Researcher: The target is teichoic acid biosynthesis protein B from Prevotellaceae: MKKIGYIVLVLLLGSVTNVSAQSQDKKKEPFDKKVSKFLKKTKKELEQAGHELGDAIGFNDRIDGKSDLLKVNGSYYMPLYSKDLYKGEDALTFRKTCTQQFRKKYPKVSIQSVAIPQKEWVLETVEKDGELVGYQRTLHCFIIARDGDEGYVNAKFTYQQYKNVGQEFQNVKGWWPKWERTDFMTNSVYEQLLNL

The starting nanobody, numbered sequentially along its chain, is: EVQLVESGGGLVQTGDSLRLSCAASGSTYPPKVMAWFRQAPGKQRELVARVRTPEDIKYADFAKVRFTISRDTAKQTVYLQMSSLRPEDTAVYYCAVFIERELYWGQGTQVTVSS

Modelled complex:
């Protein structure tokens, strides 16, 4: 099965997050139709908005741990996502859970930032044979920490939810969160990445 | 193939000024970020300044007053105007440019400031 990924603008992501806690039977058709209409209309606008945001933070790509990787000194590194933008009621819980897992593994490093560098969940449609069958959404949390005078650590955690059309979002097993990737950087690499 | 050509280094005296330049070529995409780093003997390479747009410039603390970074987008060239040079500014100065998702380095140009 092949899914089609889109970058979804903040307005729709805000609507999706607000709906997830409510009884959904009567509202599901308007929501699904609203998202479909938004995705049709906004592909070009999303590319332009993503370009402007990328220029502001130095990158034009999605936060997916693949297309946003930066090549420095022959190796690939994640951008230093240190700006915490997510203001949902669950924001503190998401950051604390990641921090607790991180500190279990690295109890002696000095955490510099814990950030969800996106204002809203990133929503993607899931289609089969051209028909909308469901929705997937993700939030990424990044922990940047200093390891004494040796260097820095950049850890990526991802929260993922899925729903079928007409249903409520549910946590995806193993993605609440998933500790997807950890980069280790020398001080020199860290400084180079910091100034991109 | 991306190529960076640095120039403008040399031996000068305390109080002198120098202008470094670095021209980027060999890419169909313009640089997103252009920067100068420096490395003195026995020290780690450190940022001097970087520029994304004329409104988005960052300087190291030691450079804020005495150095000015600028770029010429048409020539894909970055400049570093260094004034009131001091012996502690002695280093190899490296041009760095970020194109697409890759950071490229020049070969470096030596700046030596004598008493």
């Amino acid at each position: 099965m092949k899914k089609i990924g889109y970058i979804v603008l903040v307005l729709l992501l805000g609507s999706v997050t607000n709906v997830s806690a409510q009884s959904q039977d009567k509202k599901k058709e308007p929501f699904d139709k609203k998202v479909s209409k938004f995705l049709k209309k906004t592909k070009k606008e999303l590319e332009q908005a993503g370009h402007e945001l990328g220029d502001a933070i130095g990158f034009n790509d999605r936060i997916d741990g693949k297309s946003d990787l930066l090549k420095v000194n022959g190796s690939y590194y994640m951008p230093l996502y240190s700006k915490d933008l997510y203001k949902g009621e669950d924001a503190l819980t998401f950051r604390k859970t990641c921090t607790q897992q991180f500190r279990k593994k690295y109890p002696k490093v000095s955490i510099q930032s814990v950030a969800i560098p996106q204002k809203e969940w990133v929503l993607e449609t899931v289609e089969k044979d051209g028909e909308l069958v469901g929705y997937q959404r993700t939030l990424h949390c990044f922990i940047i920490a200093r390891d004494g005078d040796e260097g820095y650590v950049n850890a990526k955690f991802t929260y993922q939810q899925y729903k079928n059309v007409g249903q409520e979002f549910q946590n995806v097993k193993g993605w609440w969160p998933k500790w997807e990737r950890t980069d280790f950087m020398t001080n020199s690499v860290y400084e180079q990445l910091l100034n991109l | 193939e991306v190529q960076l050509v640095e120039s403008g280094g040399g031996l000068v005296q305390t109080g002198d000024s120098l202008r470094l330049s670095c021209a980027a070529s060999g890419s169909t995409y313009p640089p997103k970020v252009m920067a100068w780093f420096r490395q003195a003997p026995g020290k780690q390479r450190e940022l001097v300044a970087r520029v994304r747009t004329p409104e988005d410039i960052k300087y190291a603390d030691f450079a804020k007053v005495r150095f000015t970074i600028s770029r010429d987008t048409a020539k894909q060239t970055v400049y570093l105007q260094m004034s009131s040079l001091r012996p502690e500014d002695t280093a190899v100065y490296y041009c760095a440019v970020f194109i697409e998702r890759e950071l490229y380095w020049g070969q470096g140009t030596q700046v030596t400031v004598s008493s």

Modeller: Every structure and binding effect here is computed, not measured.

Researcher: The first step changes the nanobody by R52F in CDR2 and E102D in CDR3. What happens?

Modeller: R52 hydrogen-bonds to the target's L196 backbone, and E102 forms a salt bridge with the target's K71. The pair is predicted to weaken binding, and no reliable pose emerges. Phenylalanine cannot donate that hydrogen bond and aspartate has less reach, so either could be responsible.

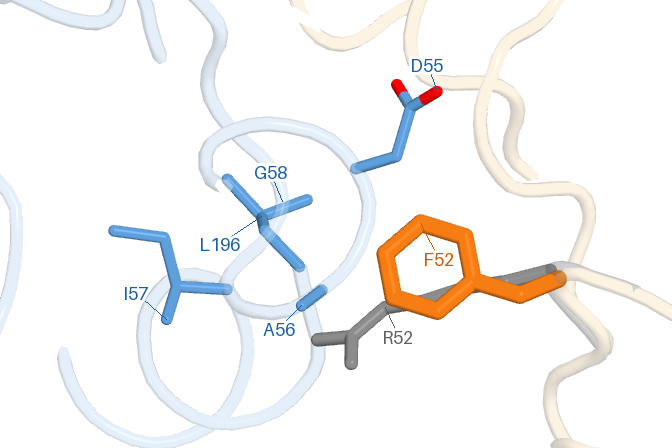
R52F overlaid on the earlier pose near target G58 and L196, with the old side chain gray, the new orange and target residues blue. These views use one predicted model apiece and draw its polar contacts as dashes; some don't hold up in repeat predictions, and the text doesn't count them.

Researcher: What about R101K in CDR3?

Modeller: R101 touches target S67, hydrogen-bonds to its backbone, and pairs backbone to backbone with K71. With lysine, predicted affinity increases greatly. K101 keeps the pairing, lies against target L70 and forms a salt bridge with D61. The slimmer cation probably fits this loop region better. This becomes the working design.

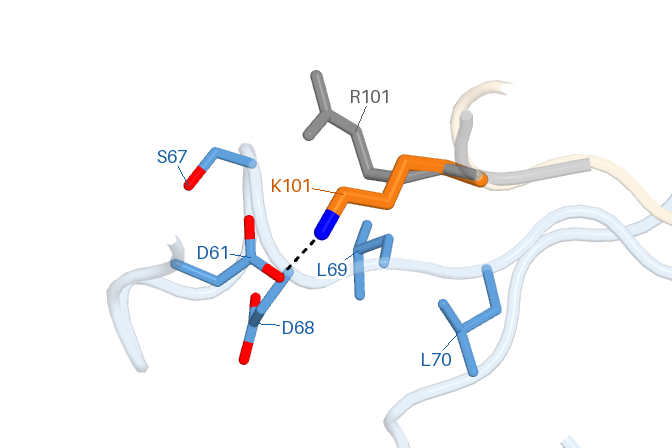
R101K beside target D61, S67 and L70.

Researcher: Next come V33S in CDR1, R52M and E102H.

Modeller: V33 and R52 both contact target L196, while E102 pairs with K71. This variant is far less likely to bind, by the model, which cannot place it with confidence. It gives up a nonpolar contact, a hydrogen-bond donor and a negative charge together, so the cause is unresolved.

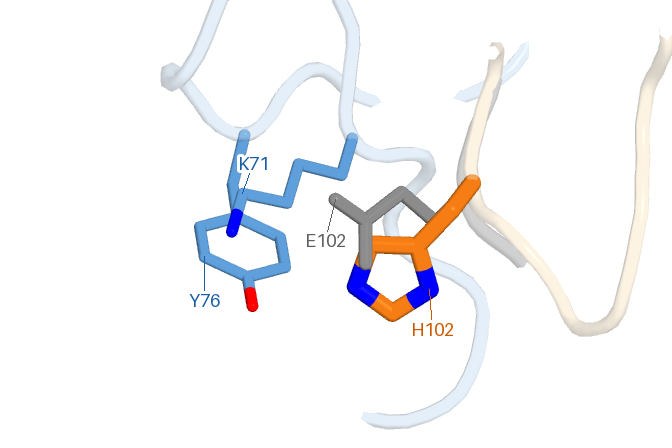
E102H near target K71 and Y76.

Researcher: And V33P with R52N?

Modeller: These replace the same two partners of target L196, and are expected to hurt. The nanobody docks differently: P33 meets target F59, N60 and D61, while N52 hydrogen-bonds to the G58 and N60 backbones. The new contacts apparently do not make up for leaving L196.

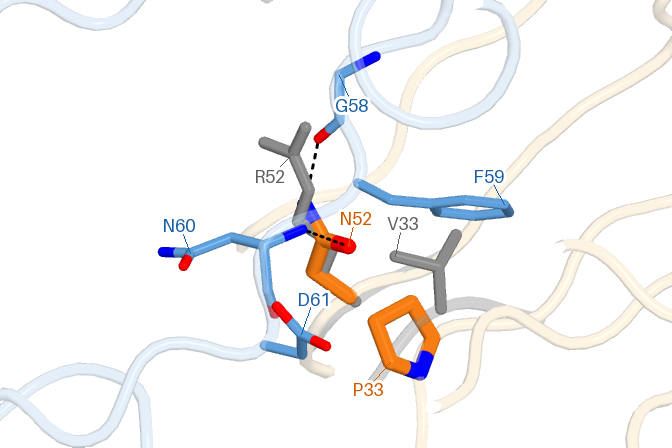
V33P and R52N near target G58 through D61, with the old binder overlaid on the new pose.

Researcher: How does V33Q do alone?

Modeller: Valine rests against target L196. Glutamine is predicted to diminish binding sharply, leaving no dependable pose. A long polar side chain may fit poorly where a compact, branched one meets leucine.

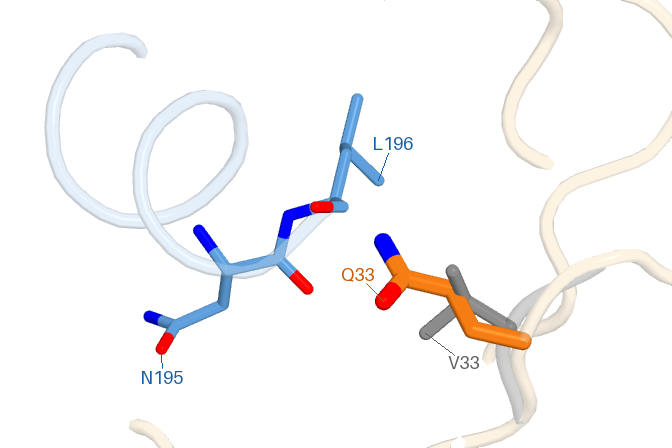
V33Q overlaid on the earlier pose beside target N195 and L196.

Researcher: Suppose we combine K32R in CDR1 with E102D.

Modeller: K32 has no consistent target contact, and E102 has its salt bridge to K71. Predicted affinity decreases steeply, and the docking is uncertain. E102D appears in both this setback and the first, casting suspicion on the shorter acid without isolating it.

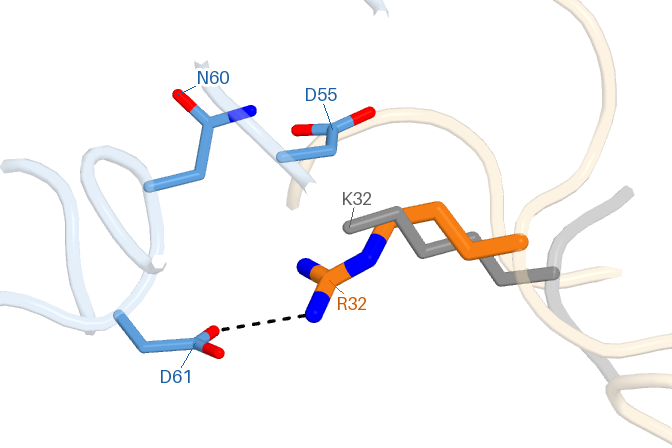
K32R near target D55, N60 and D61.

Researcher: What if K32R comes with V33T?

Modeller: Again K32 starts without a steady partner, while V33 touches target L196. This pair is expected to help. R32 lies along target G58 and F59 and hydrogen-bonds to the G58 backbone. T33 keeps the L196 contact, plausibly because threonine preserves valine's shape. The nanobody's L103 also reaches L196, and its L47 touches target E191. Both changes enter the working design, though their separate contributions are unknown.

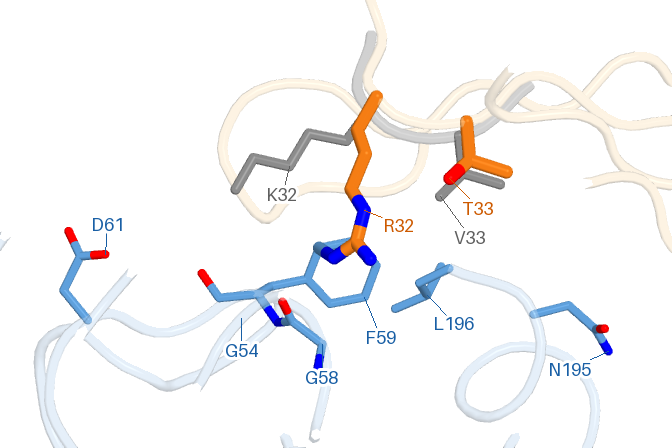
K32R and V33T with target G58, F59 and L196.

Researcher: Take R50G in CDR2, with E102R and L103Y in CDR3.

Modeller: R50 touches target N195 and E102 pairs with K71. L103 bonds backbone to backbone with K71 and nestles among V72, Q192 and L196. The model makes binding much less likely and finds no trustworthy arrangement. Arginine could repel K71, tyrosine could crowd its neighbors, and glycine removes a contacting side chain.

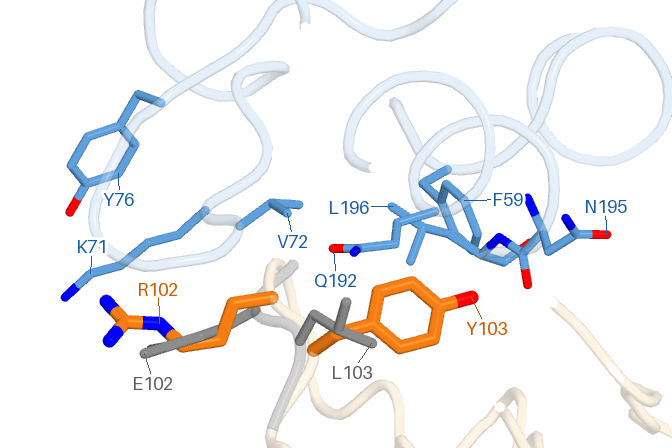
E102R and L103Y overlaid on the earlier pose near target K71, V72, Q192 and L196.

Researcher: How about R50L, R52L and F98Y?

Modeller: The arginines contact target N195 and L196, and F98 in CDR3 sits against F59, L70 and L196. Together the changes are expected to hurt badly, and no pose is convincing. They may put the wrong chemistry in both places, removing polar groups at the target's C-terminus and adding a hydroxyl to a hydrophobic patch.

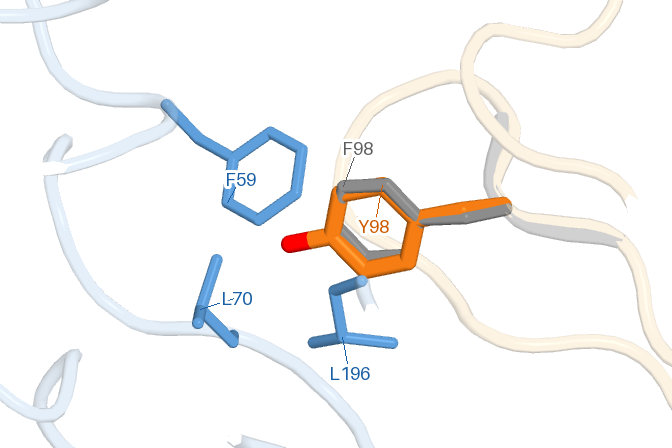
F98Y overlaid on the earlier pose among target F59, L70 and L196.

Researcher: And R52K by itself?

Modeller: R52 donates a hydrogen bond to the target's L196 backbone. Lysine is predicted to weaken binding. It retains that bond, but the nanobody's R50 loses touch with target N195. Charge alone seems insufficient; arginine's broad guanidinium group may support the local arrangement better.

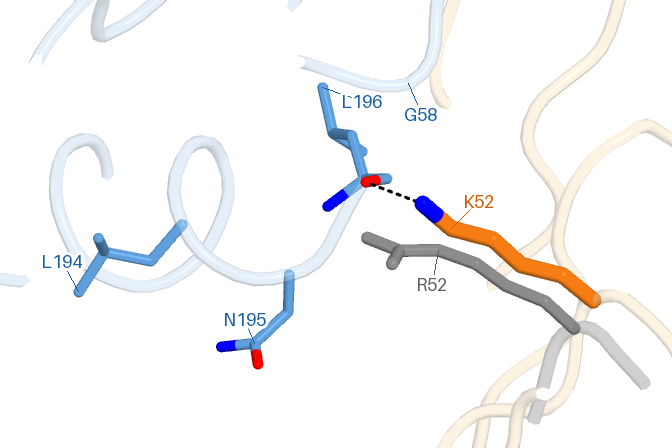
R52K beside target N195 and L196.

Researcher: What does L103V do?

Modeller: L103 pairs with the target's K71 backbone and touches V72, Q192 and L196. Predicted affinity decreases markedly. V103 keeps only the backbone pairing. Elsewhere, nanobody R32 loses target F59, R50 loses N195, and W105 loses a hydrogen bond to N73. In these surroundings, valine seems too short to fill the space.

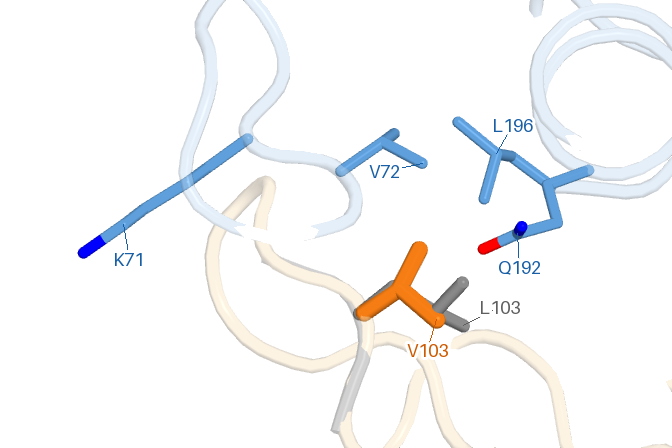
L103V near target K71, V72, Q192 and L196.

Researcher: Now take F98L, I99V and L103V together.

Modeller: F98 touches target F59, L70 and L196, I99 has no regular partner, and L103 has the contacts just described. The combination is predicted to boost binding. L98 keeps F59 and L196, and V103 reaches L196 while still pairing with K71.

The nanobody's A96 also meets L196, R50 hydrogen-bonds to the target's N195 backbone, and W105 bonds to Q192. Framework residues F37 and L47 lose contact with target Q192 and E191, respectively. Since L103V alone is predicted to hurt, its effect depends on F98L, I99V or both. Perhaps smaller side chains let CDR3 settle around L196 together. All three join the working design.

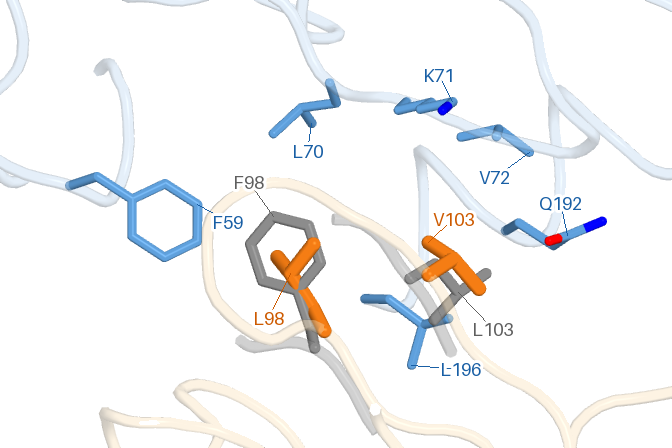
F98L and L103V among target F59, L70, K71 and L196.

Researcher: Back in CDR1, what about R32N and T33I?

Modeller: R32 lies along target G58 and F59, while T33 now both touches L196 and hydrogen-bonds to its backbone. The variant is much less likely to bind, by the model, and its placement is unclear. Asparagine may lack the reach, and isoleucine adds bulk while removing the hydroxyl.

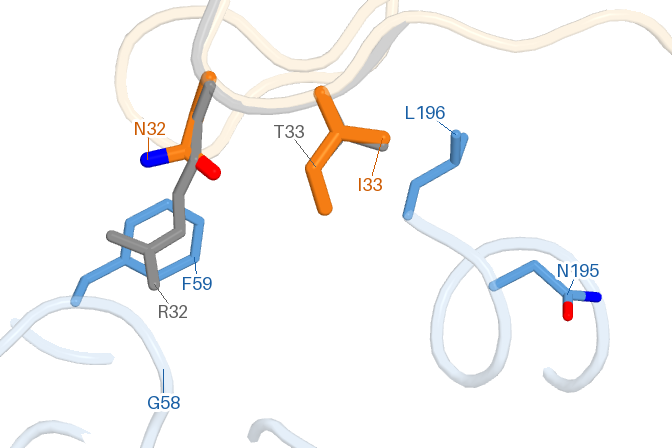
R32N and T33I overlaid on the earlier pose near target G58, F59 and L196.

Researcher: And R32A with T33N?

Modeller: The same contacts with target G58, F59 and L196 are at stake. Binding is predicted to weaken greatly, with no settled pose. Alanine probably cannot span the gap, and asparagine, though able to hydrogen-bond, lacks threonine's shape.

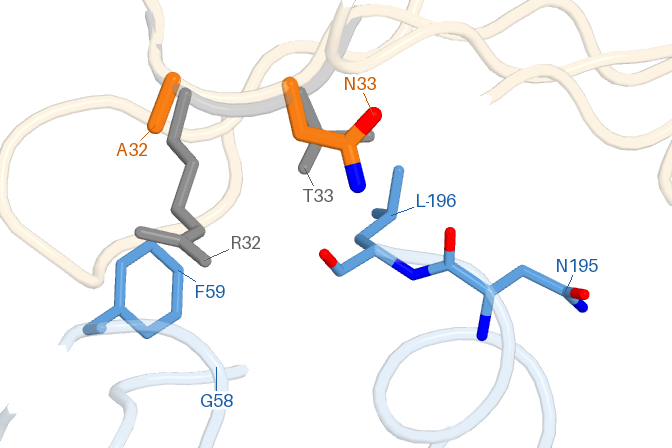
R32A and T33N overlaid on the earlier pose near target G58, F59 and L196.

Researcher: What about Y29D in CDR1, with T33V and K101L?

Modeller: Y29 makes no lasting target contact, and T33 holds L196. K101 bridges to target D61, touches L70 and bonds to the S67 and K71 backbones. These changes are expected to hurt severely, and the model offers no firm pose. Losing lysine's charge and threonine's hydroxyl could explain it, though Y29D may also contribute.

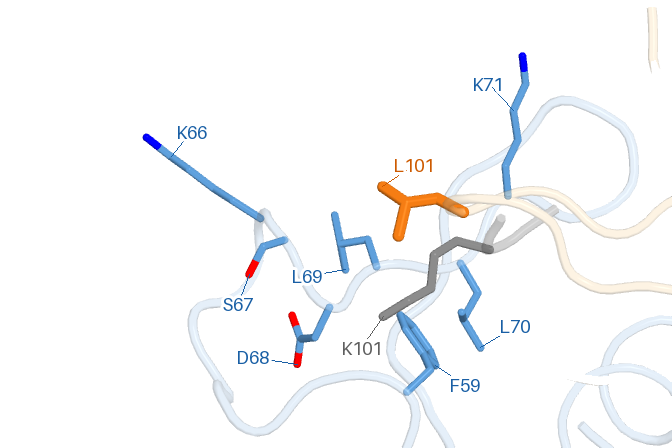
K101L near target S67, L70 and K71.

Researcher: Which design is best overall, and what does this target want?

Modeller: The best carries K32R, V33T, F98L, I99V, R101K and L103V. It has a confidently modelled interface and is predicted to bind far more strongly than the start: EVQLVESGGGLVQTGDSLRLSCAASGSTYPPRTMAWFRQAPGKQRELVARVRTPEDIKYADFAKVRFTISRDTAKQTVYLQMSSLRPEDTAVYYCAVLVEKEVYWGQGTQVTVSS

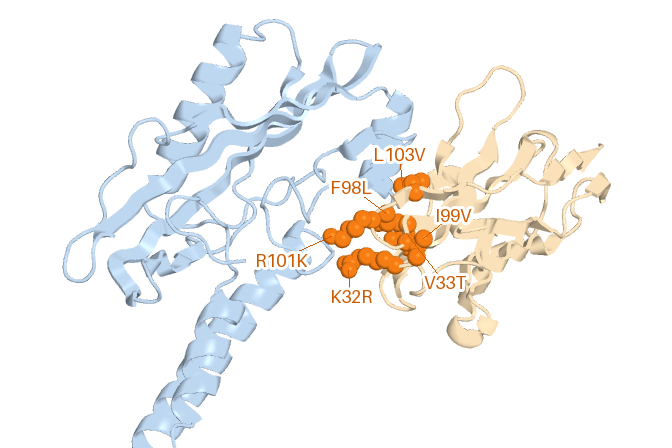
The final complex, with the target pale blue, the nanobody pale orange and changed side chains as orange spheres.

Modeller: The predictions favor surrounding the target's terminal L196 with compact side chains at nanobody positions 33, 96, 98 and 103, while T33, R50, R52 and K58 hydrogen-bond to L196 or N195. Along the target's K71 strand, they favor backbone pairing through 101 and 103, lysine at 101 reaching D61, and glutamate retained at 102. The nanobody's R32 covers target G58 and F59, and its W105 holds Q192.

They argue against a long polar residue at 33, replacing R52 even with lysine, and shortening 103 without accompanying changes in CDR3. Replacing E102 also looks unfavorable, although that evidence comes only from combined changes.